Refining a nanobody against a Roseobacteraceae protein

A lysine on one of the target's beta strands offers a partner two things at once: a backbone to hydrogen bond with and a long side chain to lean on. It belongs to an NADH:ubiquinone oxidoreductase intermediate-associated protein 30 domain-containing protein from Roseobacteraceae, and the binder is a 125-residue nanobody.

The target sequence, possibly one domain of the protein: MAFDLAEDAGGWTGLELDVYGNDERYDLRLRTTRLTRAWQSFRTEFVATAAWTTIKVPFDALEAYRTDASFDASELRRVGVVAVGREFAVDVAVSGVRLY

The starting nanobody: QLQLQESGPGLVKPSETLSLTCTVSGGSVSDRNYLWGWIRQPPGKGLEWIGHILSTKVTTYNPSLENRVTISVDTSKNQFSLKLSSVTAADTAVYYCARGDADRPKLPELDFDYRGQGTLVTVSS

The predicted pose of the binder on its target:
Amino acid sequence: MAFDLAEDAGGWTGLELDVYGNDERYDLRLRTTRLTRAWQSFRTEFVATAAWTTIKVPFDALEAYRTDASFDASELRRVGVVAVGREFAVDVAVSGVRLY
Amino acid sequence: QLQLQESGPGLVKPSETLSLTCTVSGGSVSDRNYLWGWIRQPPGKGLEWIGHILSTKVTTYNPSLENRVTISVDTSKNQFSLKLSSVTAADTAVYYCARGDADRPKLPELDFDYRGQGTLVTVSS
């Protein structure tokens, strides 16, 4: 699942999400306007317990995936949640994507 | 062997920030297999999970506390910490630091496999 971000994230620390998962690890994958290919992203893992929890992901936790570009928060346009190893199945609910 | 030790002030004034540190020995806060967390037990009540942090600094918080809580990790000191802002008497509790399996995080009761002895923090004027 994915969310578009309309706000300028420059000057913020990271993303905050409310999630309800299935006790598995997921990737948070961020796309910026500088990326030119669909398989490129900036990503990190988070844990999604089978309860509503709030996760905070600092931009400093992100790793570039299949790109040499640097993460620039002012270019952030899209946030996605991906089940690693279960690419076609997402068993997670997300409520609210916020900057912090 | 793994040991977790809480430290910090036992008395905090209302509206101020509760600050605790957990020192880890016999293990590493940088170990990607584990999450490092805080739980508390108010007097006469059950355990309440506060939150946890991964070695990447991604944090997960109890939604009831999320706007007041910060958990951080200091890999150079092998420590992780809790700050809880704007405390009231309701925040009086025994606070425990703990380690859990990052591959199988479960709530409630938190599937932590190790925890410290706990430290009482009283919020009082």

All structures and outcomes here are computed predictions, and real binding may differ. Residues are numbered sequentially along each chain, without an antibody numbering scheme. Each variant is built on and compared with the current lead, initially the starting nanobody.

What happens with K57R, at a CDR2 lysine that only grazes target P58 and K56? The replacement is predicted to be beneficial and becomes the current lead. The arginine forms a salt bridge with target D60 and a hydrogen bond to its backbone, probably because its broad, charged tip can engage both together.

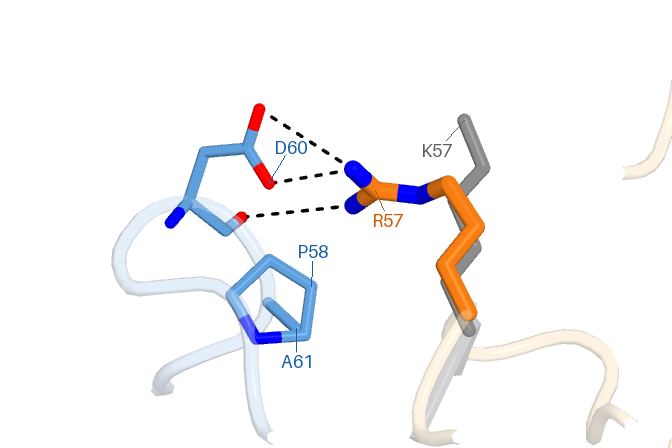
K57R, with the old side chain in gray, the new one in orange, and target P58, D60 and A61 in blue. In every panel, a dashed line is a polar contact in that particular model; a bond that most other predictions lack is treated as absent in the text.

How does A102V fare in CDR3, where the alanine makes faint contact with target V47? The modelled interface deteriorates. Valine only brushes target R25 and V47. Binder V58 gains contact with target T44, but binder P105 loses its contact with target V47, suggesting that the branched side chain shifts the loop.

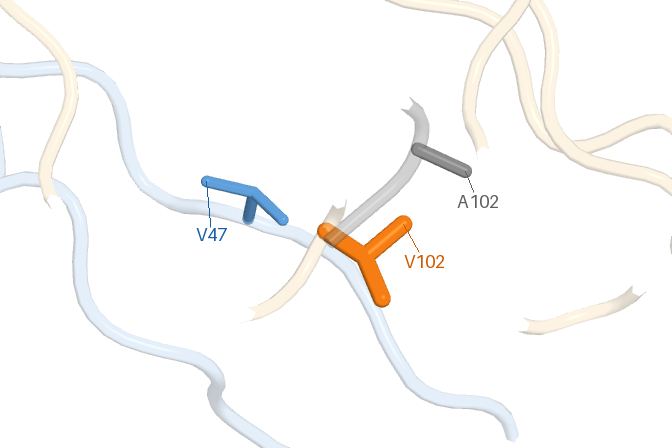
A102V beside target V47.

CDR2's T60 rests against target T53 and I55, so what does T60N do? It is predicted to be strongly deleterious. Asparagine still touches target I55 and now hydrogen bonds to T53. That bond may be a poor exchange for the close fit of threonine's methyl group.

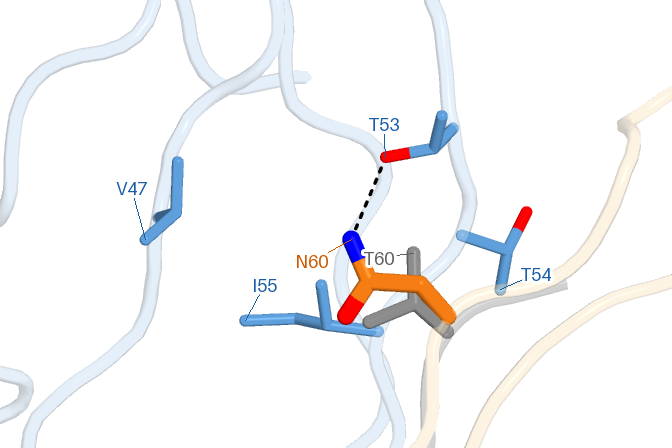
T60N with target V47, T53, T54 and I55.

What about T59W, at a CDR2 residue whose backbone hydrogen bonds to that of target K56? The modelled interface deteriorates. Tryptophan keeps the bond and lies against target K56 and Y100, while binder V58 and Y61 also gain contacts. These additions do not explain the result.

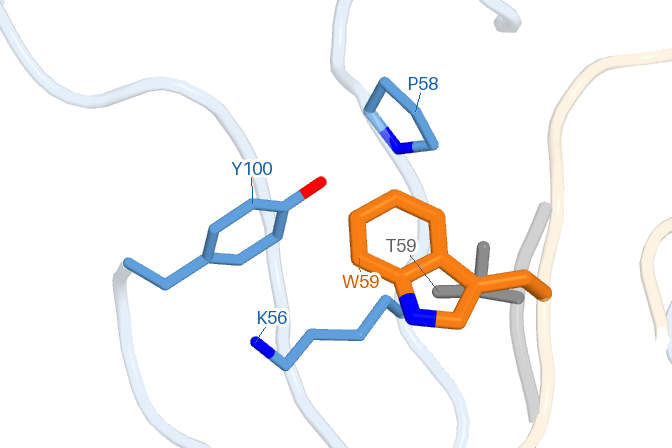
T59W with target K56, P58 and Y100.

V58 in CDR2 sits against target V57. How does V58Y turn out? The predicted effect is strongly deleterious, and the nanobody can no longer be placed reliably on the target. A tyrosine ring may be too large for the space that valine occupies.

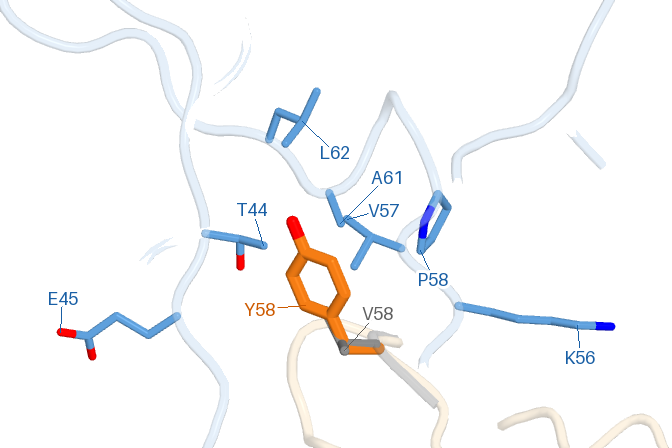
V58Y superimposed on the earlier design's pose, near target T44, E45, V57 and P58.

What follows from L107W, where the CDR3 leucine leans on target T49? The modelled interface deteriorates sharply. Tryptophan meets target A51 instead, perhaps because its rigid ring cannot settle where leucine does on this target loop.

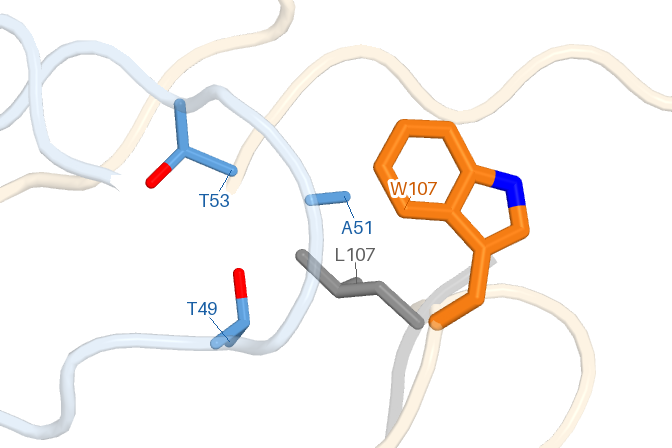
L107W with target T49, A51 and T53.

CDR3's P105 lies against target V47. What is the effect of P105D? It is predicted to be highly deleterious, leaving the arrangement of the complex uncertain. Aspartate would bring a charge to a nonpolar contact and remove proline's restraint on the loop, and either could be responsible.

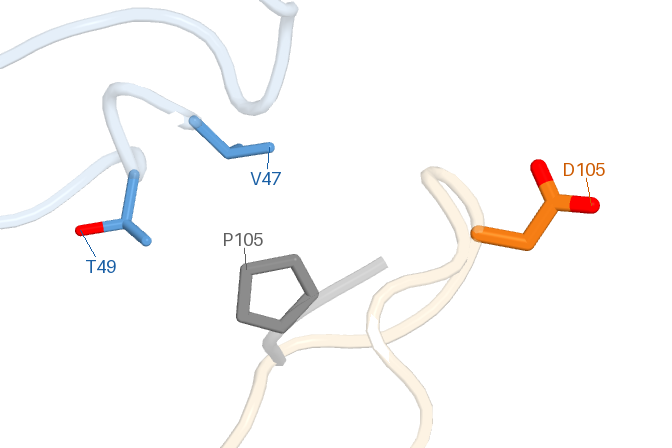
P105D superimposed on the earlier design's pose, with target V47 and T49.

How does V58F play out at the CDR2 valine that touches target V57? The modelled interface deteriorates greatly, and no dependable placement emerges. Phenylalanine lacks tyrosine's hydroxyl, so the bulk of the ring is the likely problem in both variants.

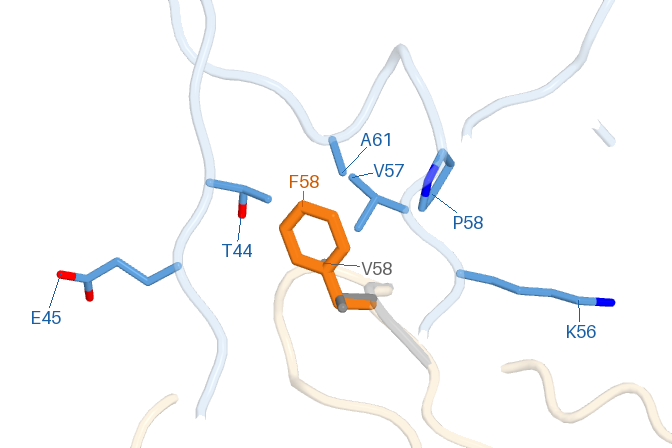
V58F superimposed on the earlier design's pose, near target T44, E45, V57 and P58.

What does T56I do to CDR2, where the threonine hardly reaches target A61? This replacement is predicted to be strongly deleterious, with no trustworthy binding geometry. So faint an original contact does not explain the loss, though threonine might help shape the CDR2 turn.

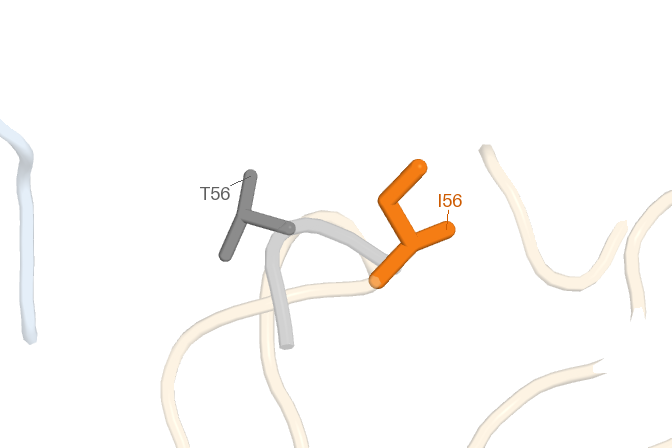
T56I, with no target residue close enough to be drawn.

And L107Q, at the CDR3 leucine resting on target T49? The modelled interface deteriorates. Glutamine only skims target A50. Both replacements tried here give up the contact with target T49, which suggests that a medium-sized nonpolar side chain suits the spot.

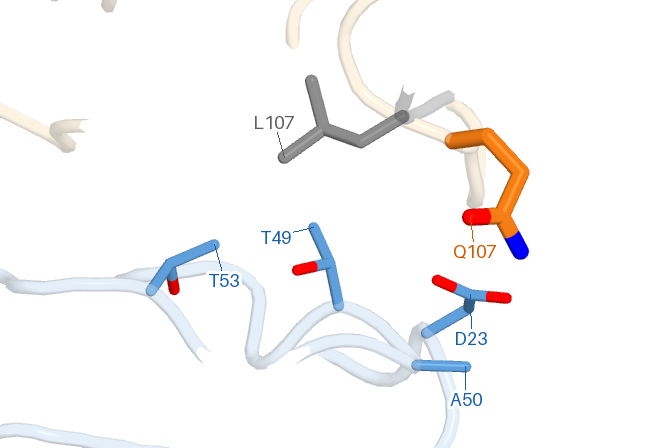
L107Q with target D23, T49, A50 and T53.

What comes of T59Q, at the CDR2 position paired backbone to backbone with target K56? The modelled interface improves, and Q59 joins R57 in the current lead. Glutamine keeps the backbone bond and also lies along target K56. Elsewhere, binder E66 gains a salt bridge with target R98, and binder L107 reaches target A51. Tryptophan touches the same lysine without benefit, so glutamine's slimmer, flexible shape may be what counts.

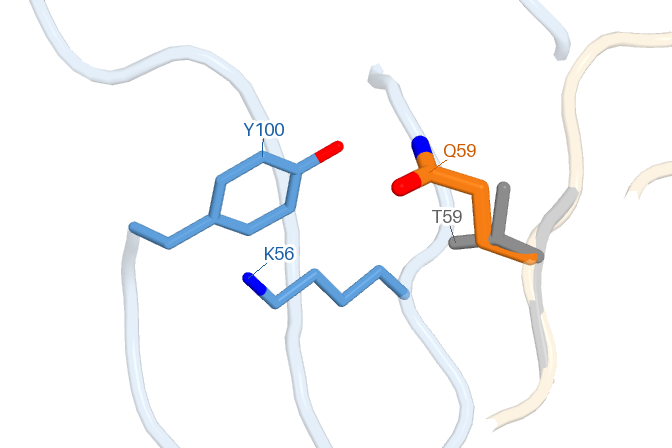
T59Q with target K56 and Y100.

Binder R57 forms a salt bridge with target D60, so how does R57H compare? It is predicted to be deleterious. Histidine, shorter and mostly uncharged, makes only glancing contact with target K56, P58 and D60. The missing bridge is the likely cause, although other contacts also go, including the bridge from binder E66 to target R98.

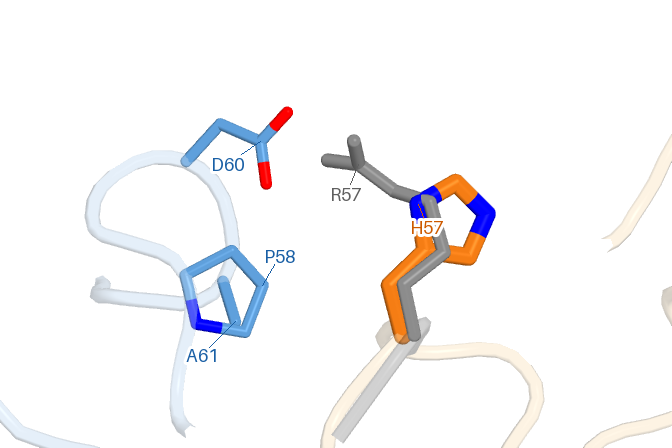
R57H with target P58, D60 and A61.

In CDR3, D103 forms a salt bridge with target R25. What happens with D103W? The modelled interface improves greatly, and the current lead now carries K57R/T59Q/D103W. Tryptophan lies against both target R25 and E45. Charged side chains have hydrocarbon stems, and covering these with a broad ring may be worth more than the salt bridge. Removing a negative charge near target E45 could also help.

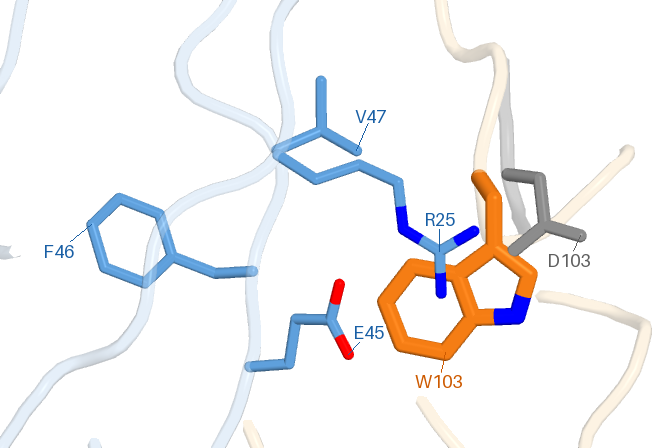
D103W with target R25, E45, F46 and V47.

What does Y61R change, given that this CDR2 tyrosine rests on target K56 and shares a backbone hydrogen bond with target T54? The predicted effect is deleterious. Arginine retains the bond and adds a salt bridge with target E16, but it puts a positive charge beside target K56. Repulsion and the loss of the ring's contact probably outweigh the gain.

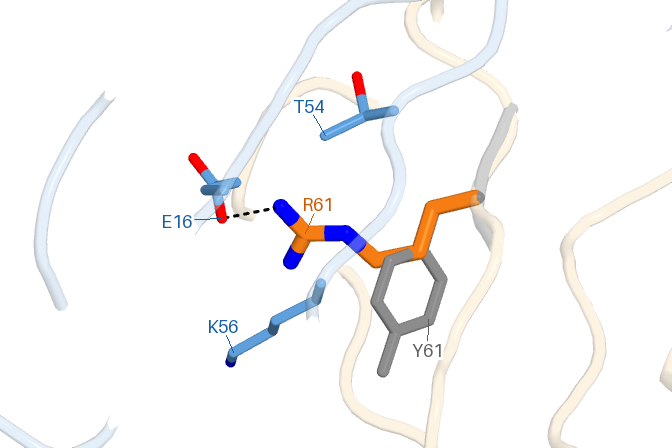
Y61R with target E16, T54 and K56.

How about Q59N, where the binder's glutamine both bonds to the backbone of target K56 and nestles against that residue? The modelled interface deteriorates. Asparagine keeps only the backbone bond, although binder Y61 gains contacts with target E16 and T54. Being one carbon shorter, it probably cannot lie along the lysine.

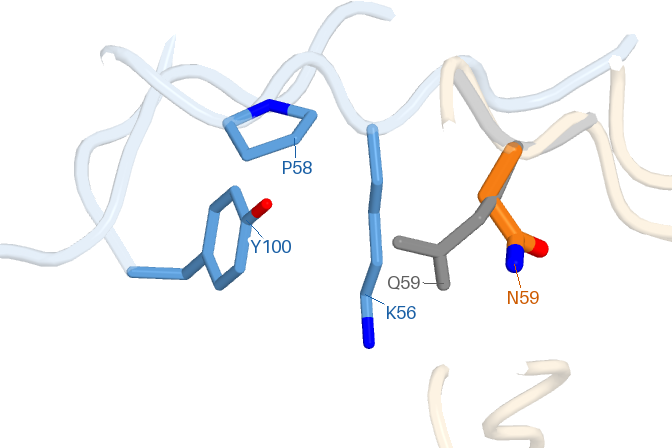
Q59N with target K56, P58 and Y100.

Binder W103 covers target R25 and E45. What is the result of W103G? It is predicted to be deleterious. Glycine has only marginal contact with target R25 and V47, so it presumably leaves the patch uncovered and may also loosen CDR3.

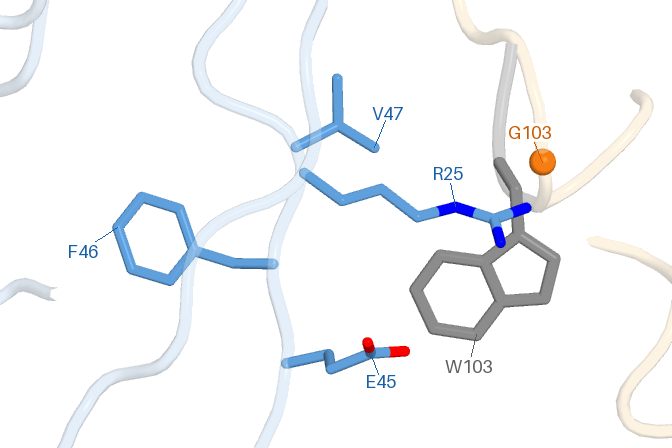
W103G with target R25, E45, F46 and V47.

What if the same tryptophan, spanning target R25 and E45, undergoes W103F? The modelled interface deteriorates. Phenylalanine stays against target R25 but loses E45, suggesting that it takes the larger double ring to cover both.

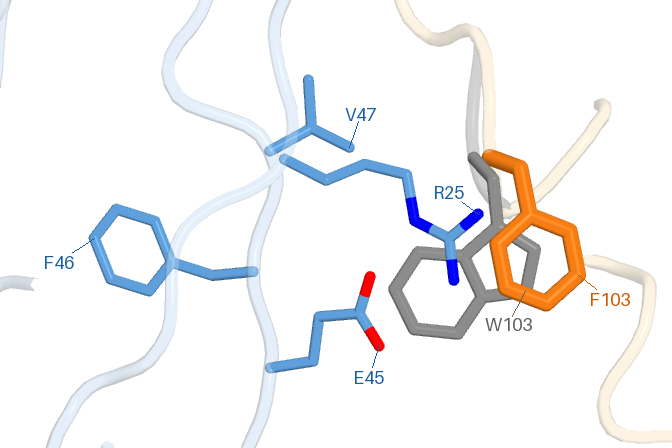
W103F with target R25, E45, F46 and V47.

Where does Y61W lead, at the binder tyrosine that leans on target K56 and bonds to the backbone of T54? The replacement is predicted to be strongly deleterious. Tryptophan preserves the backbone bond and touches target E16, T54 and K56. The contacts offer no clear cause, though its bulk might strain the pairing of the two strands.

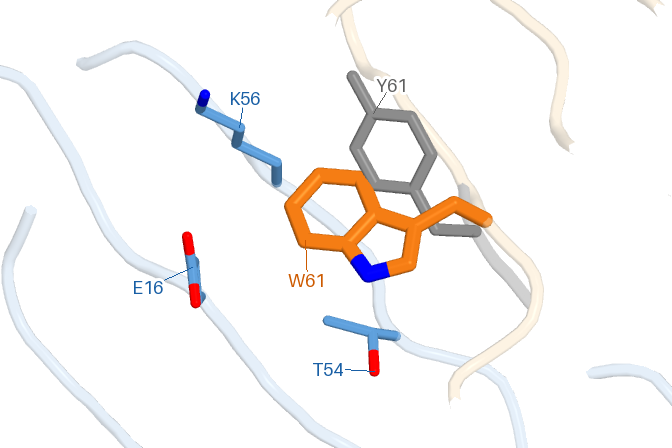
Y61W with target E16, T54 and K56.

The best design overall is K57R/T59Q/D103W, whose modelled interface is greatly improved over the start and is predicted with confidence.

Its sequence: QLQLQESGPGLVKPSETLSLTCTVSGGSVSDRNYLWGWIRQPPGKGLEWIGHILSTRVQTYNPSLENRVTISVDTSKNQFSLKLSSVTAADTAVYYCARGDAWRPKLPELDFDYRGQGTLVTVSS

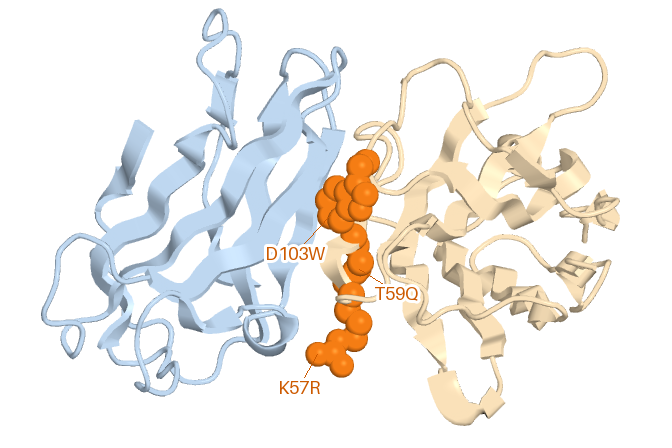
The final complex, with the target in pale blue, the binder in pale orange, and side chains that differ from the start as orange spheres.

The predictions favor a binder whose CDR2 runs along the target strand, with backbone hydrogen bonds from binder positions 59 and 61 to target K56 and T54. Of the side chains tried, glutamine at 59 and tyrosine at 61 do best, both resting on the target lysine. Around them, the preference is for small branched residues, binder T56, V58 and T60, and for an arginine at 57 that reaches target D60. In CDR3, the predictions favor a broad aromatic ring at 103 over target R25 and E45, a small alanine at 102, and nonpolar P105 and L107 on the patch formed by target V47 and T49.

The modelled interface also includes a salt bridge from binder R32 to target E63, and framework contacts from binder W49, P63 and E66 along target W52 to T54, though no variant tests these positions.

The predictions argue against aromatic rings at binder position 58, tryptophan at 59, 61 or 107, a positive charge at 61, and polar replacements at 105 or 107. An added contact or hydrogen bond is not enough on this surface, where the side chain apparently also has to fit the space available.